A glycine set in a helix, leaving a patch of surface with no side chain over it, marked the binding site on the target, an anti-sigma factor antagonist from Oleidesulfovibrio. The structures and binding effects described here were all computed, and none was measured.

Target sequence: MGGLSVEQQGDILHLGVDGELTQQVVPAIRKQCDKLLEIGVFTHLVVDLSGVPFIDSSGIGLLVSINSRLKGGGKHMLLYRPSDQAVKTLDLVQLLDFFTIIHTEDELLTVVGS

Starting minibinder, 93 residues: SSSGLTKEELLEKVRRIISKLPPEVLAFIISIILNIFKGKPLNAPPDYDFSDMSKEDLMDVVVYLVSKGISEDTFERIVDEAIRRAERRRAAQ

This is the structural model for those sequences.
């Protein structure tokens, strides 16, 4: 409903975002994420960005905050198929290496299996 | 302050310093570091709004960005500028 699709496969929680990840939508998405992260039982969170053509600084802040929270709880976040714009923006702000980025299901299995 | 710290010692010092700063100042610190990485002056206006991040998340970003290439001397200047911006905002209203 409000910008997130949610599916869990074993210990992997998948979040799909559809549409721009910007200041106008980030507060609603953060509220939904806060609930999922508070009660969820998983080891890896996959944030599917394939449906996100544009991300602004508010969207970056959301991703950083989720990543930092999960690290504090011993869990891992993966960004799945970010757009070229998203990759460029993360690189420009020097946060690209802060995230684990994957583009294929095989990469996902490799990261989780490690 | 003084140079000669290992990277690990610098980042421990950075985390100690920023743990005492309010979130508004931390957001300014991040914005200033990003301006430096883009070749902009320290006092250039911020490009990004990090107000939705917790203090802990802001601290994590600061430590990470400093680790990418901010010297101790430059970090001290950044903190001074961030504090000045927070003071100007309070004085404005």
């Amino acid at each position: 409903m409000g910008g997130l699709s949610v599916e869990q496969q074993g210990d992997i929680l998948h979040l799909g975002v559809d549409g721009e990840l910007t200041q106008q939508v980030v507060p609603a998405i953060r509220k939904q994420c806060d609930k999922l992260l508070e009660i969820g039982v998983f080891t890896h969170l996959v944030v599917d960005l394939s449906g996100v053509p544009f991300i602004d600084s508010s969207g970056i802040g959301l991703l950083v905050s989720i990543n930092s929270r999960l690290k504090g709880g011993g869990k891992h976040m993966l960004l799945y198929r970010p757009s070229d714009q998203a990759v460029k923006t993360l690189d420009l702000v020097q946060l690209l290496d802060f995230f684990t980025i994957i583009h294929t299901e095989d990469e996902l299995l490799t990261v989780v299996g490690s | 302050s003084s140079s000669g710290l290992t990277k690990e010692e610098l980042l421990e010092k950075v985390r100690r310093i920023i743990s005492k700063l309010p979130p508004e100042v931390l957001a300014f610190i991040i914005s200033i570091i990003l301006n430096i990485f883009k070749g902009k002056p320290l006092n250039a206006p911020p490009d990004y709004d990090f107000s939705d991040m917790s203090k802990e998340d802001l601290m994590d970003v600061v430590v990470y960005l400093v680790s990418k290439g901010i010297s101790e001397d430059t970090f001290e200047r950044i903190v001074d500028e961030a504090i000045r911006r927070a003071e100007r905002r309070r004085a404005a209203q």

Target residues are labelled as such, and all others belong to the binder. At the start, the binder met the target through its second and third helices and the loop between them, with Met53 lying over that glycine, target Gly61.

Round 1 put phenylalanine in place of Tyr48, which lay against target Ser57 and Val93, and glutamate in place of Ser54, which had no steady contact. The variant was predicted to bind more strongly and became the working design. Phe48 kept both contacts and added target Ile60 and Thr89, Met53 also reached target Ile60, and Glu54 grazed target Arg30. Losing the hydroxyl may have let the ring settle into a largely nonpolar patch, although neither replacement was tested alone.

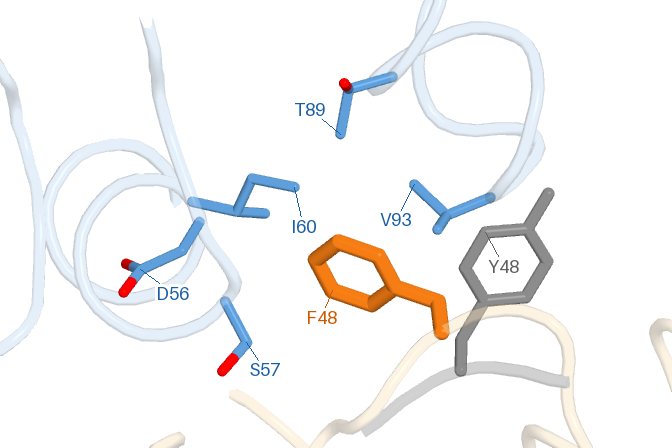
Phenylalanine in place of Tyr48 near target Ser57, Ile60, Thr89 and Val93, with the old binder laid onto the new pose, the old side chain gray, the new one orange and target residues blue. Throughout, dashed lines are the polar contacts of just the one model drawn; the text goes by what most predictions agree on, which may be fewer bonds.

Round 2 put arginine in place of Lys38, which hydrogen-bonded to the backbone of target Leu92, and leucine in place of Asp60, which hydrogen-bonded to target Ser68. Predicted binding rose sharply, and both were carried forward. Arg38 kept the bond and also rested against target Leu92, while Leu60 covered target Val64, Ser65 and Ser68. Trading a charge that is costly to bury for a broader nonpolar contact plausibly contributed.

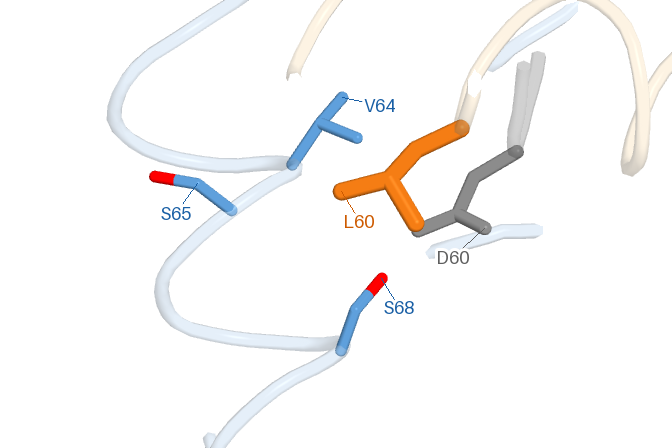
Leucine in place of Asp60, with target Val64, Ser65 and Ser68.

Round 3 introduced arginine in place of Asp52, asparagine in place of Asp57 and isoleucine in place of Leu65. Asp52 had hydrogen-bonded to target Gln23 near the like-charged target Asp56, Asp57 had formed a salt bridge with target Arg30, and Leu65 had brushed target Val93 and Gln94. Predicted affinity was far lower, and the working design stood. Arg52 added contacts with target Ser57 and Ser58, but Asn57 exchanged the salt bridge for a hydrogen bond to the backbone of target Gly61. Leu60 also left target Ser65, and Val61 left target Val64. The lost charge pair and looser third helix probably outweighed the additions.

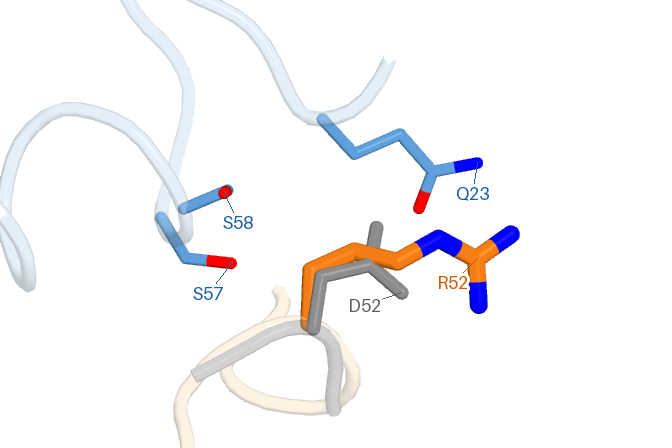
Arginine in place of Asp52, with target Gln23, Ser57 and Ser58.

Round 4 combined histidine in place of Leu34, alanine in place of Met53 and glutamate in place of Asp57. The original residues had touched, respectively, target Val93 and Gln94, target Ser57, Ile60 and Gly61, and target Arg30 and Gly61. By the model's reckoning the variant was a far weaker binder, and it was dropped. No reliable pose emerged. Disturbing two nonpolar contacts at once was a possible cause.

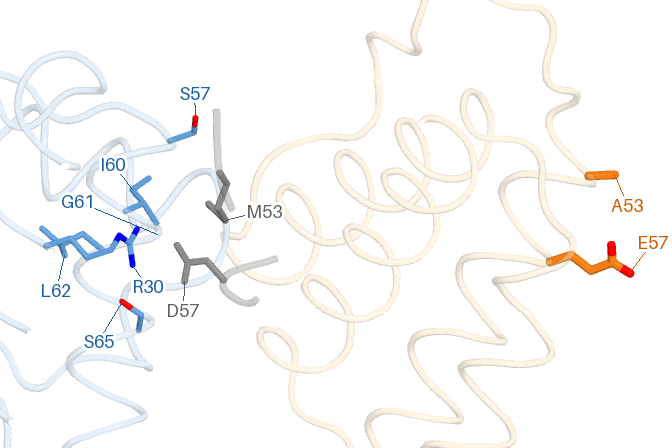
Glutamate in place of Asp57 and alanine in place of Met53, laid onto the earlier pose near target Arg30, Ser57, Ile60 and Gly61.

Round 5 put glutamine in place of Phe37, arginine in place of Tyr64 and asparagine in place of Leu65. Tyr64 had rested on target Leu95 and Phe98 and hydrogen-bonded to the latter's backbone, while the other two barely reached the target. The swaps left a far weaker predicted binder, which was set aside. The complex could not be modelled with confidence. Three polar substitutes may have stripped a hydrophobic surface or unsettled the binder's own fold.

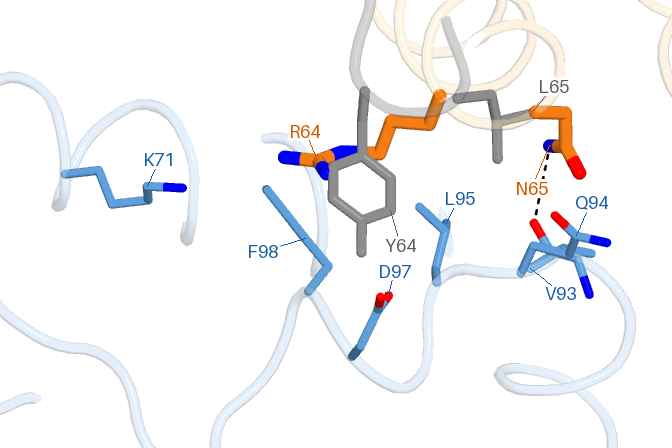
Arginine in place of Tyr64 and asparagine in place of Leu65, with target Val93, Gln94, Leu95 and Phe98.

Round 6 tested threonine in place of Phe37, which grazed target Gln94, and arginine in place of Ser51, which grazed target Ser57. The variant was predicted to bind about as strongly as the working design, which was retained. Thr37 gained a hydrogen bond to target Gln94 while Lys68 lost one, so the two effects may have cancelled. Arg51 found no steady partner.

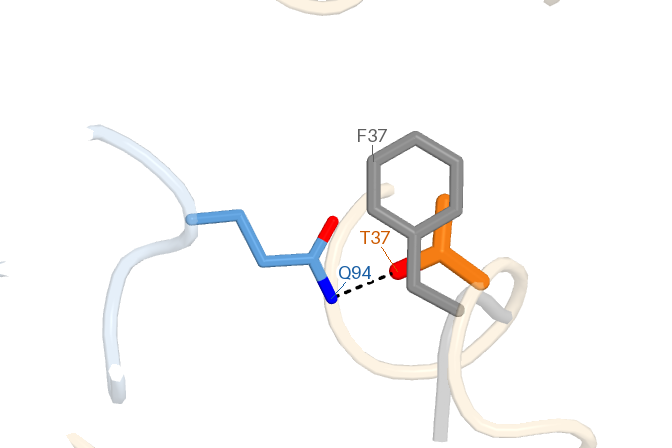
Threonine in place of Phe37, with target Gln94.

Round 7 put aspartate in place of Glu54, at the fringe of target Arg30, and methionine in place of Leu60, which covered target Val64, Ser65 and Ser68. Computed binding fell steeply, and neither was kept. Asp54 formed a salt bridge with target Arg30, but Met60 no longer touched target Ser68. The flexible methionine may have fitted less snugly than leucine, though the contacts hardly explained so large a drop.

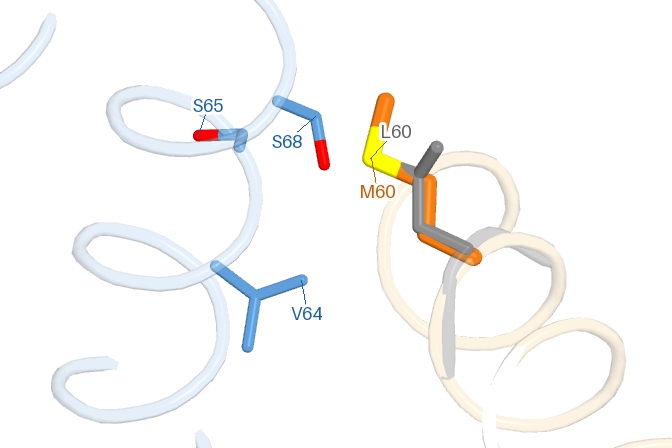
Methionine in place of Leu60, with target Val64, Ser65 and Ser68.

Round 8 used methionine in place of Leu34, which touched target Val93 and Gln94, and leucine in place of Phe48, which by then spanned target Ser57, Ile60, Thr89, Leu92 and Val93. Predicted affinity came out far lower, leaving the working design unchanged. Met34 held only target Val93, Leu48 held only target Ser57, and Arg38 lost its hydrogen bond. Leucine was apparently too small to bridge the patch that the ring had filled.

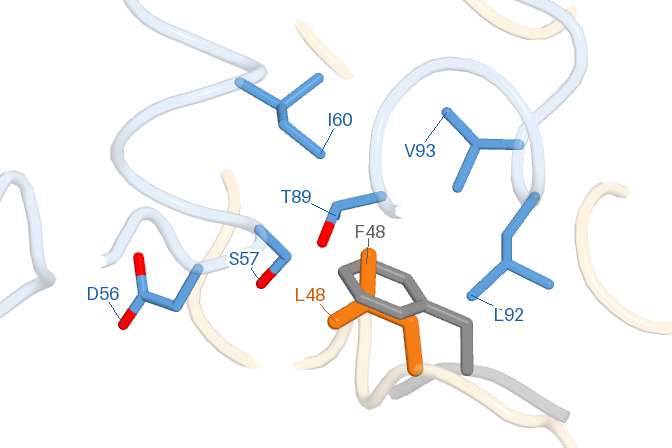
Leucine in place of Phe48, with target Ser57, Ile60, Thr89, Leu92 and Val93.

Round 9 placed glutamate at both Asp47, which skimmed target Leu92, and Thr74, which had no steady contact. It also put alanine in place of Asp52, the residue bonded to target Gln23 and close to target Asp56. The model judged this variant a stronger binder, and it became the working design. Ala52 touched target Gln23 and Ser58, and its backbone hydrogen-bonded to target Ser57, while the glutamates added no contacts. The visible change was at position 52, but the gain could not be assigned to it alone.

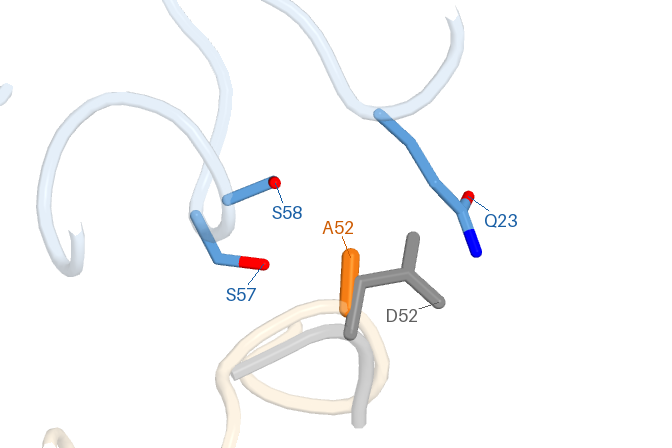
Alanine in place of Asp52, with target Gln23, Ser57 and Ser58.

Round 10 put leucine in place of Ser31, which had no steady contact, and aspartate in place of Ala52, which touched target Gln23, Ser57 and Ser58. The swaps left an about equally good predicted binder and were not adopted. Asp52 again sat near target Asp56 and lost target Ser58 but kept the backbone bond. Leu31 made no lasting contact, and Glu47 settled against target Leu92. The neighbouring like charges seemed to cost little.

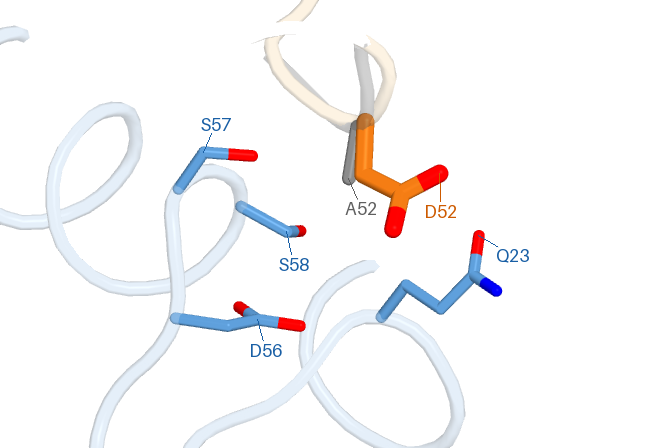
Aspartate in place of Ala52, with target Gln23, Asp56, Ser57 and Ser58.

Round 11 paired the same aspartate in place of Ala52 with proline in place of Ser19, a first-helix residue without steady target contact. The variant was expected to bind about as strongly as the working design, which stayed. Pro19 engaged nothing, and Asp52 touched target Gln23 without the backbone bond to target Ser57. Two level results suggested that alanine alone did not account for the gain in round 9.

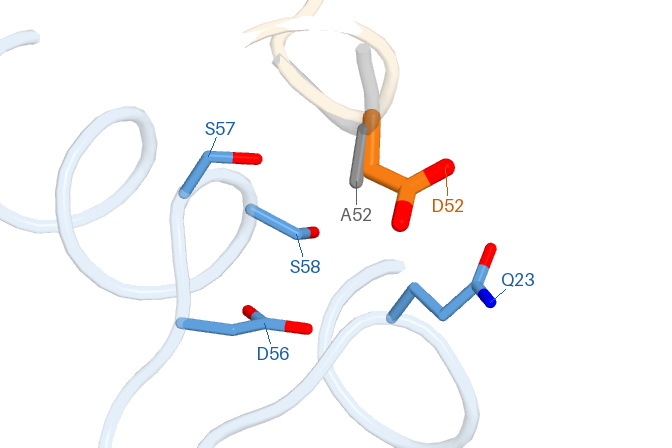
Aspartate in place of Ala52, near target Gln23, Asp56, Ser57 and Ser58.

Round 12 put leucine in place of Ala52, beside target Gln23, Ser57 and Ser58, and tyrosine in place of Leu60, over target Val64, Ser65 and Ser68. Predicted binding went down, and the pair was discarded. Both larger residues kept the same neighbours and Glu47 met target Leu92, but the backbone bond at position 52 disappeared. Since round 11 had lost that bond without penalty, crowding was perhaps the likelier cause.

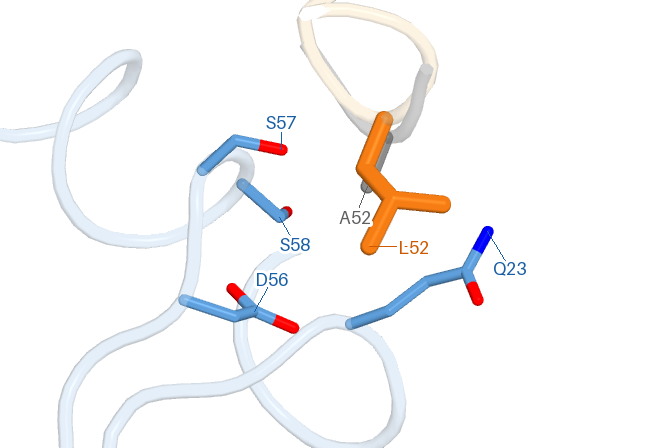
Leucine in place of Ala52, with target Gln23, Asp56, Ser57 and Ser58.

Round 13 tried tryptophan in place of Leu34, which lay on target Val93 and Gln94, and leucine in place of Met53, which lay on target Ser57, Ile60 and Gly61. Computed affinity was far lower, and the working design remained. The variant had no dependable pose. Both replacements were hydrophobic, so shape may have mattered: tryptophan is much bulkier than leucine, and leucine lacks methionine's unbranched reach.

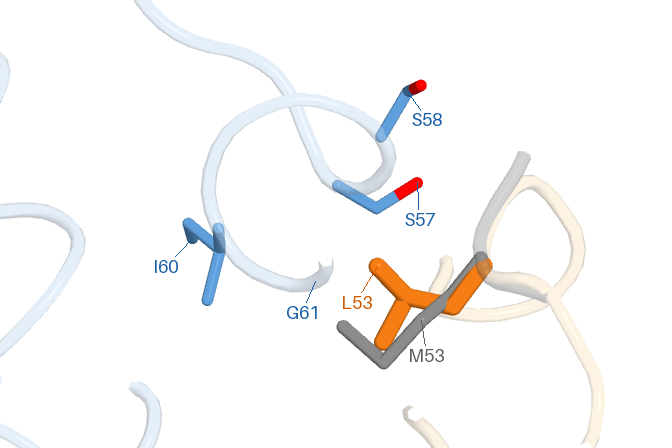
Leucine in place of Met53, laid onto the earlier pose near target Ser57, Ser58, Ile60 and Gly61.

Round 14 put valine in place of Ser51 and serine in place of Glu54, residues that had lightly touched target Ser57 and Arg30, respectively. The model rated the variant a weaker binder, and it was not kept. Val51 still brushed target Ser57 and Glu47 met target Leu92, but Ser54 had no steady contact. A loose attraction to the arginine may have been lost, or valine may have suited the loop poorly.

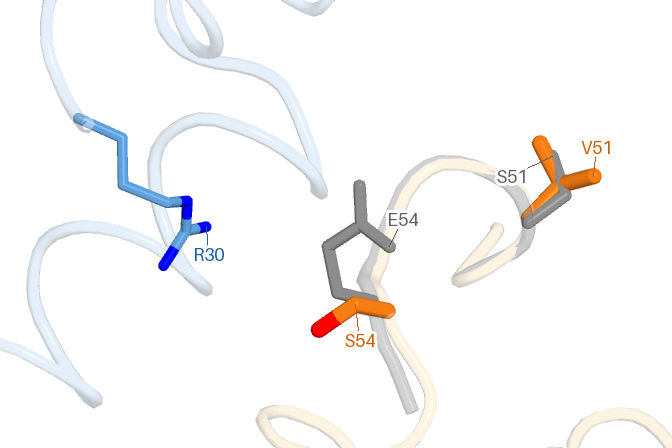
Valine in place of Ser51 and serine in place of Glu54, with target Arg30.

Round 15 combined arginine in place of Met53, alanine in place of Leu60 and lysine in place of Leu65. The first had covered target Ser57, Ile60 and Gly61, the second target Val64, Ser65 and Ser68, and the third had skimmed target Val93 and Gln94. The swaps gave a far weaker predicted binder and were rejected. Its placement on the target was uncertain. Two new charges in nonpolar surroundings, together with a shortened side chain, probably undermined the interface.

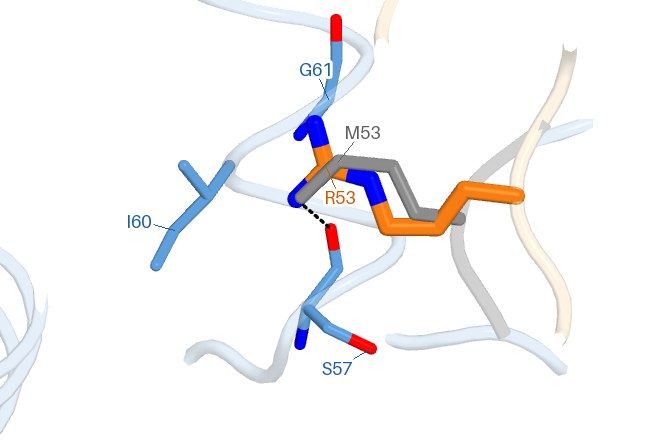
Arginine in place of Met53, with target Ser57, Ile60 and Gly61.

Round 16 put lysine in place of Gly4, which had no steady contact, and phenylalanine in place of both Val61 and Tyr64. Val61 had touched target Val64 and Leu95, and Tyr64 target Leu95 and Phe98. The variant was predicted to bind far less strongly and was dropped. Phe61 shifted from target Val64 to target Val93, and Phe64 kept its packing but lost the hydrogen bond to the backbone of target Phe98. Lys68 traded its bond to target Gln94 for a salt bridge with target Asp97, Glu47 met target Leu92, and Lys4 engaged nothing. Extra bulk and the missing hydroxyl may both have displaced the third helix.

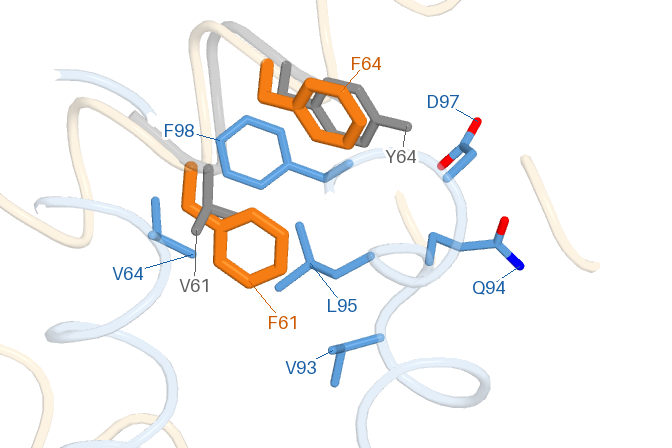
Phenylalanine in place of Tyr64 and Val61, with target Val64, Val93, Leu95 and Phe98.

Round 17 introduced histidine in place of Leu34 and valine in place of Phe50, both of which had rested on target Val93, and glutamine in place of Met53, over target Ile60 and Gly61. Modelled binding dropped sharply, so the working design stood. No trustworthy pose was obtained. Smaller or more polar side chains presumably covered these nonpolar surfaces poorly.

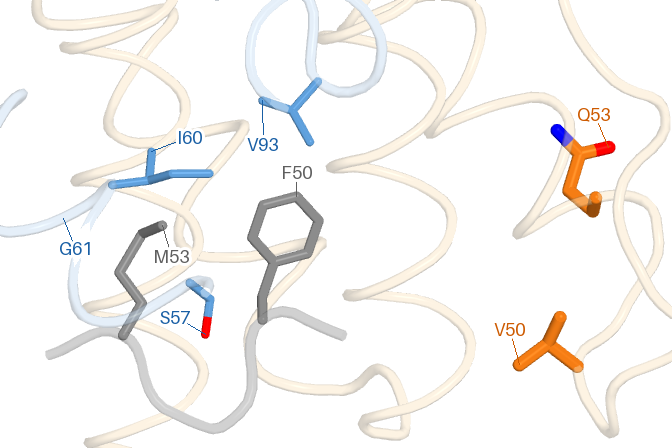
Glutamine in place of Met53 and valine in place of Phe50, laid onto the earlier pose near target Ser57, Ile60, Gly61 and Val93.

Round 18 put glutamate in place of Arg38, which bonded to the backbone of target Leu92, and serine in place of Phe50, which lay on target Val93. Predicted affinity was far lower, and neither was adopted. Glu38, unable to donate a hydrogen bond to a backbone carbonyl, only grazed target Leu92 and Gln94, and Ser50 only grazed target Ser57. Phe48 lost target Leu92 and Met53 lost target Ile60 and Gly61, suggesting that the whole loop had loosened.

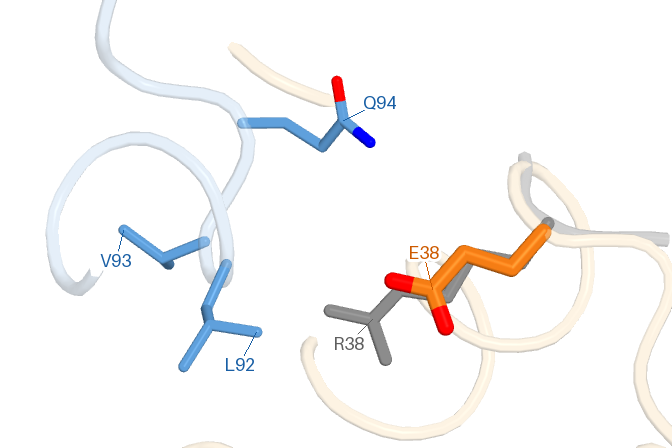
Glutamate in place of Arg38, with target Leu92, Val93 and Gln94.

The best design was the one from round 9, carrying Arg38, Glu47, Phe48, Ala52, Glu54, Leu60 and Glu74. It was predicted to bind far more strongly than the start, through a confidently modelled interface.

Final sequence: SSSGLTKEELLEKVRRIISKLPPEVLAFIISIILNIFRGKPLNAPPEFDFSAMEKEDLMLVVVYLVSKGISEDEFERIVDEAIRRAERRRAAQ

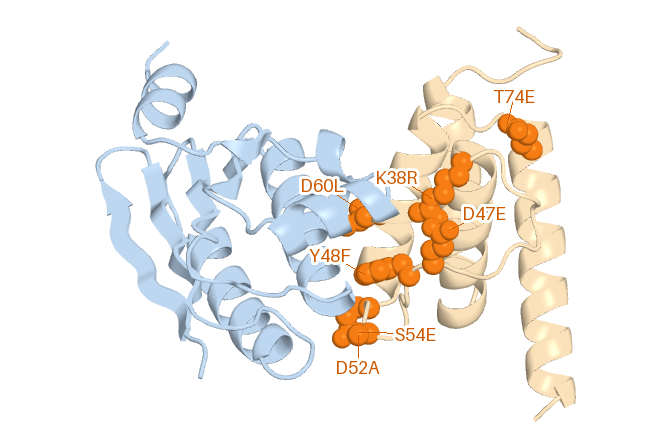
The final complex, with the target pale blue, the binder pale orange and side chains that differ from the start shown as orange spheres.

Because replacements always came in groups, the preferences at single positions remained inferences. The predictions favored a closely fitted hydrophobic centre: a phenylalanine ring at 48 spanning target Ile60 to target Val93, Leu34 and Phe50 around that valine, and methionine at 53 over target Gly61. On the third helix they favored leucine at 60 and a compact valine at 61 against target Val64, with tyrosine at 64 on target Leu95 and Phe98. The favored polar anchors were a hydrogen-bond donor such as arginine at 38 for the backbone of target Leu92, aspartate at 57 for target Arg30, and Lys68 for target Gln94, while the backbone of Asp49 held target Ser57. Position 52 accepted alanine or aspartate, and position 37 tolerated threonine. The predictions argued against shrinking, enlarging or adding polarity to the central hydrophobic residues, and against pursuing a new salt bridge at the expense of established packing.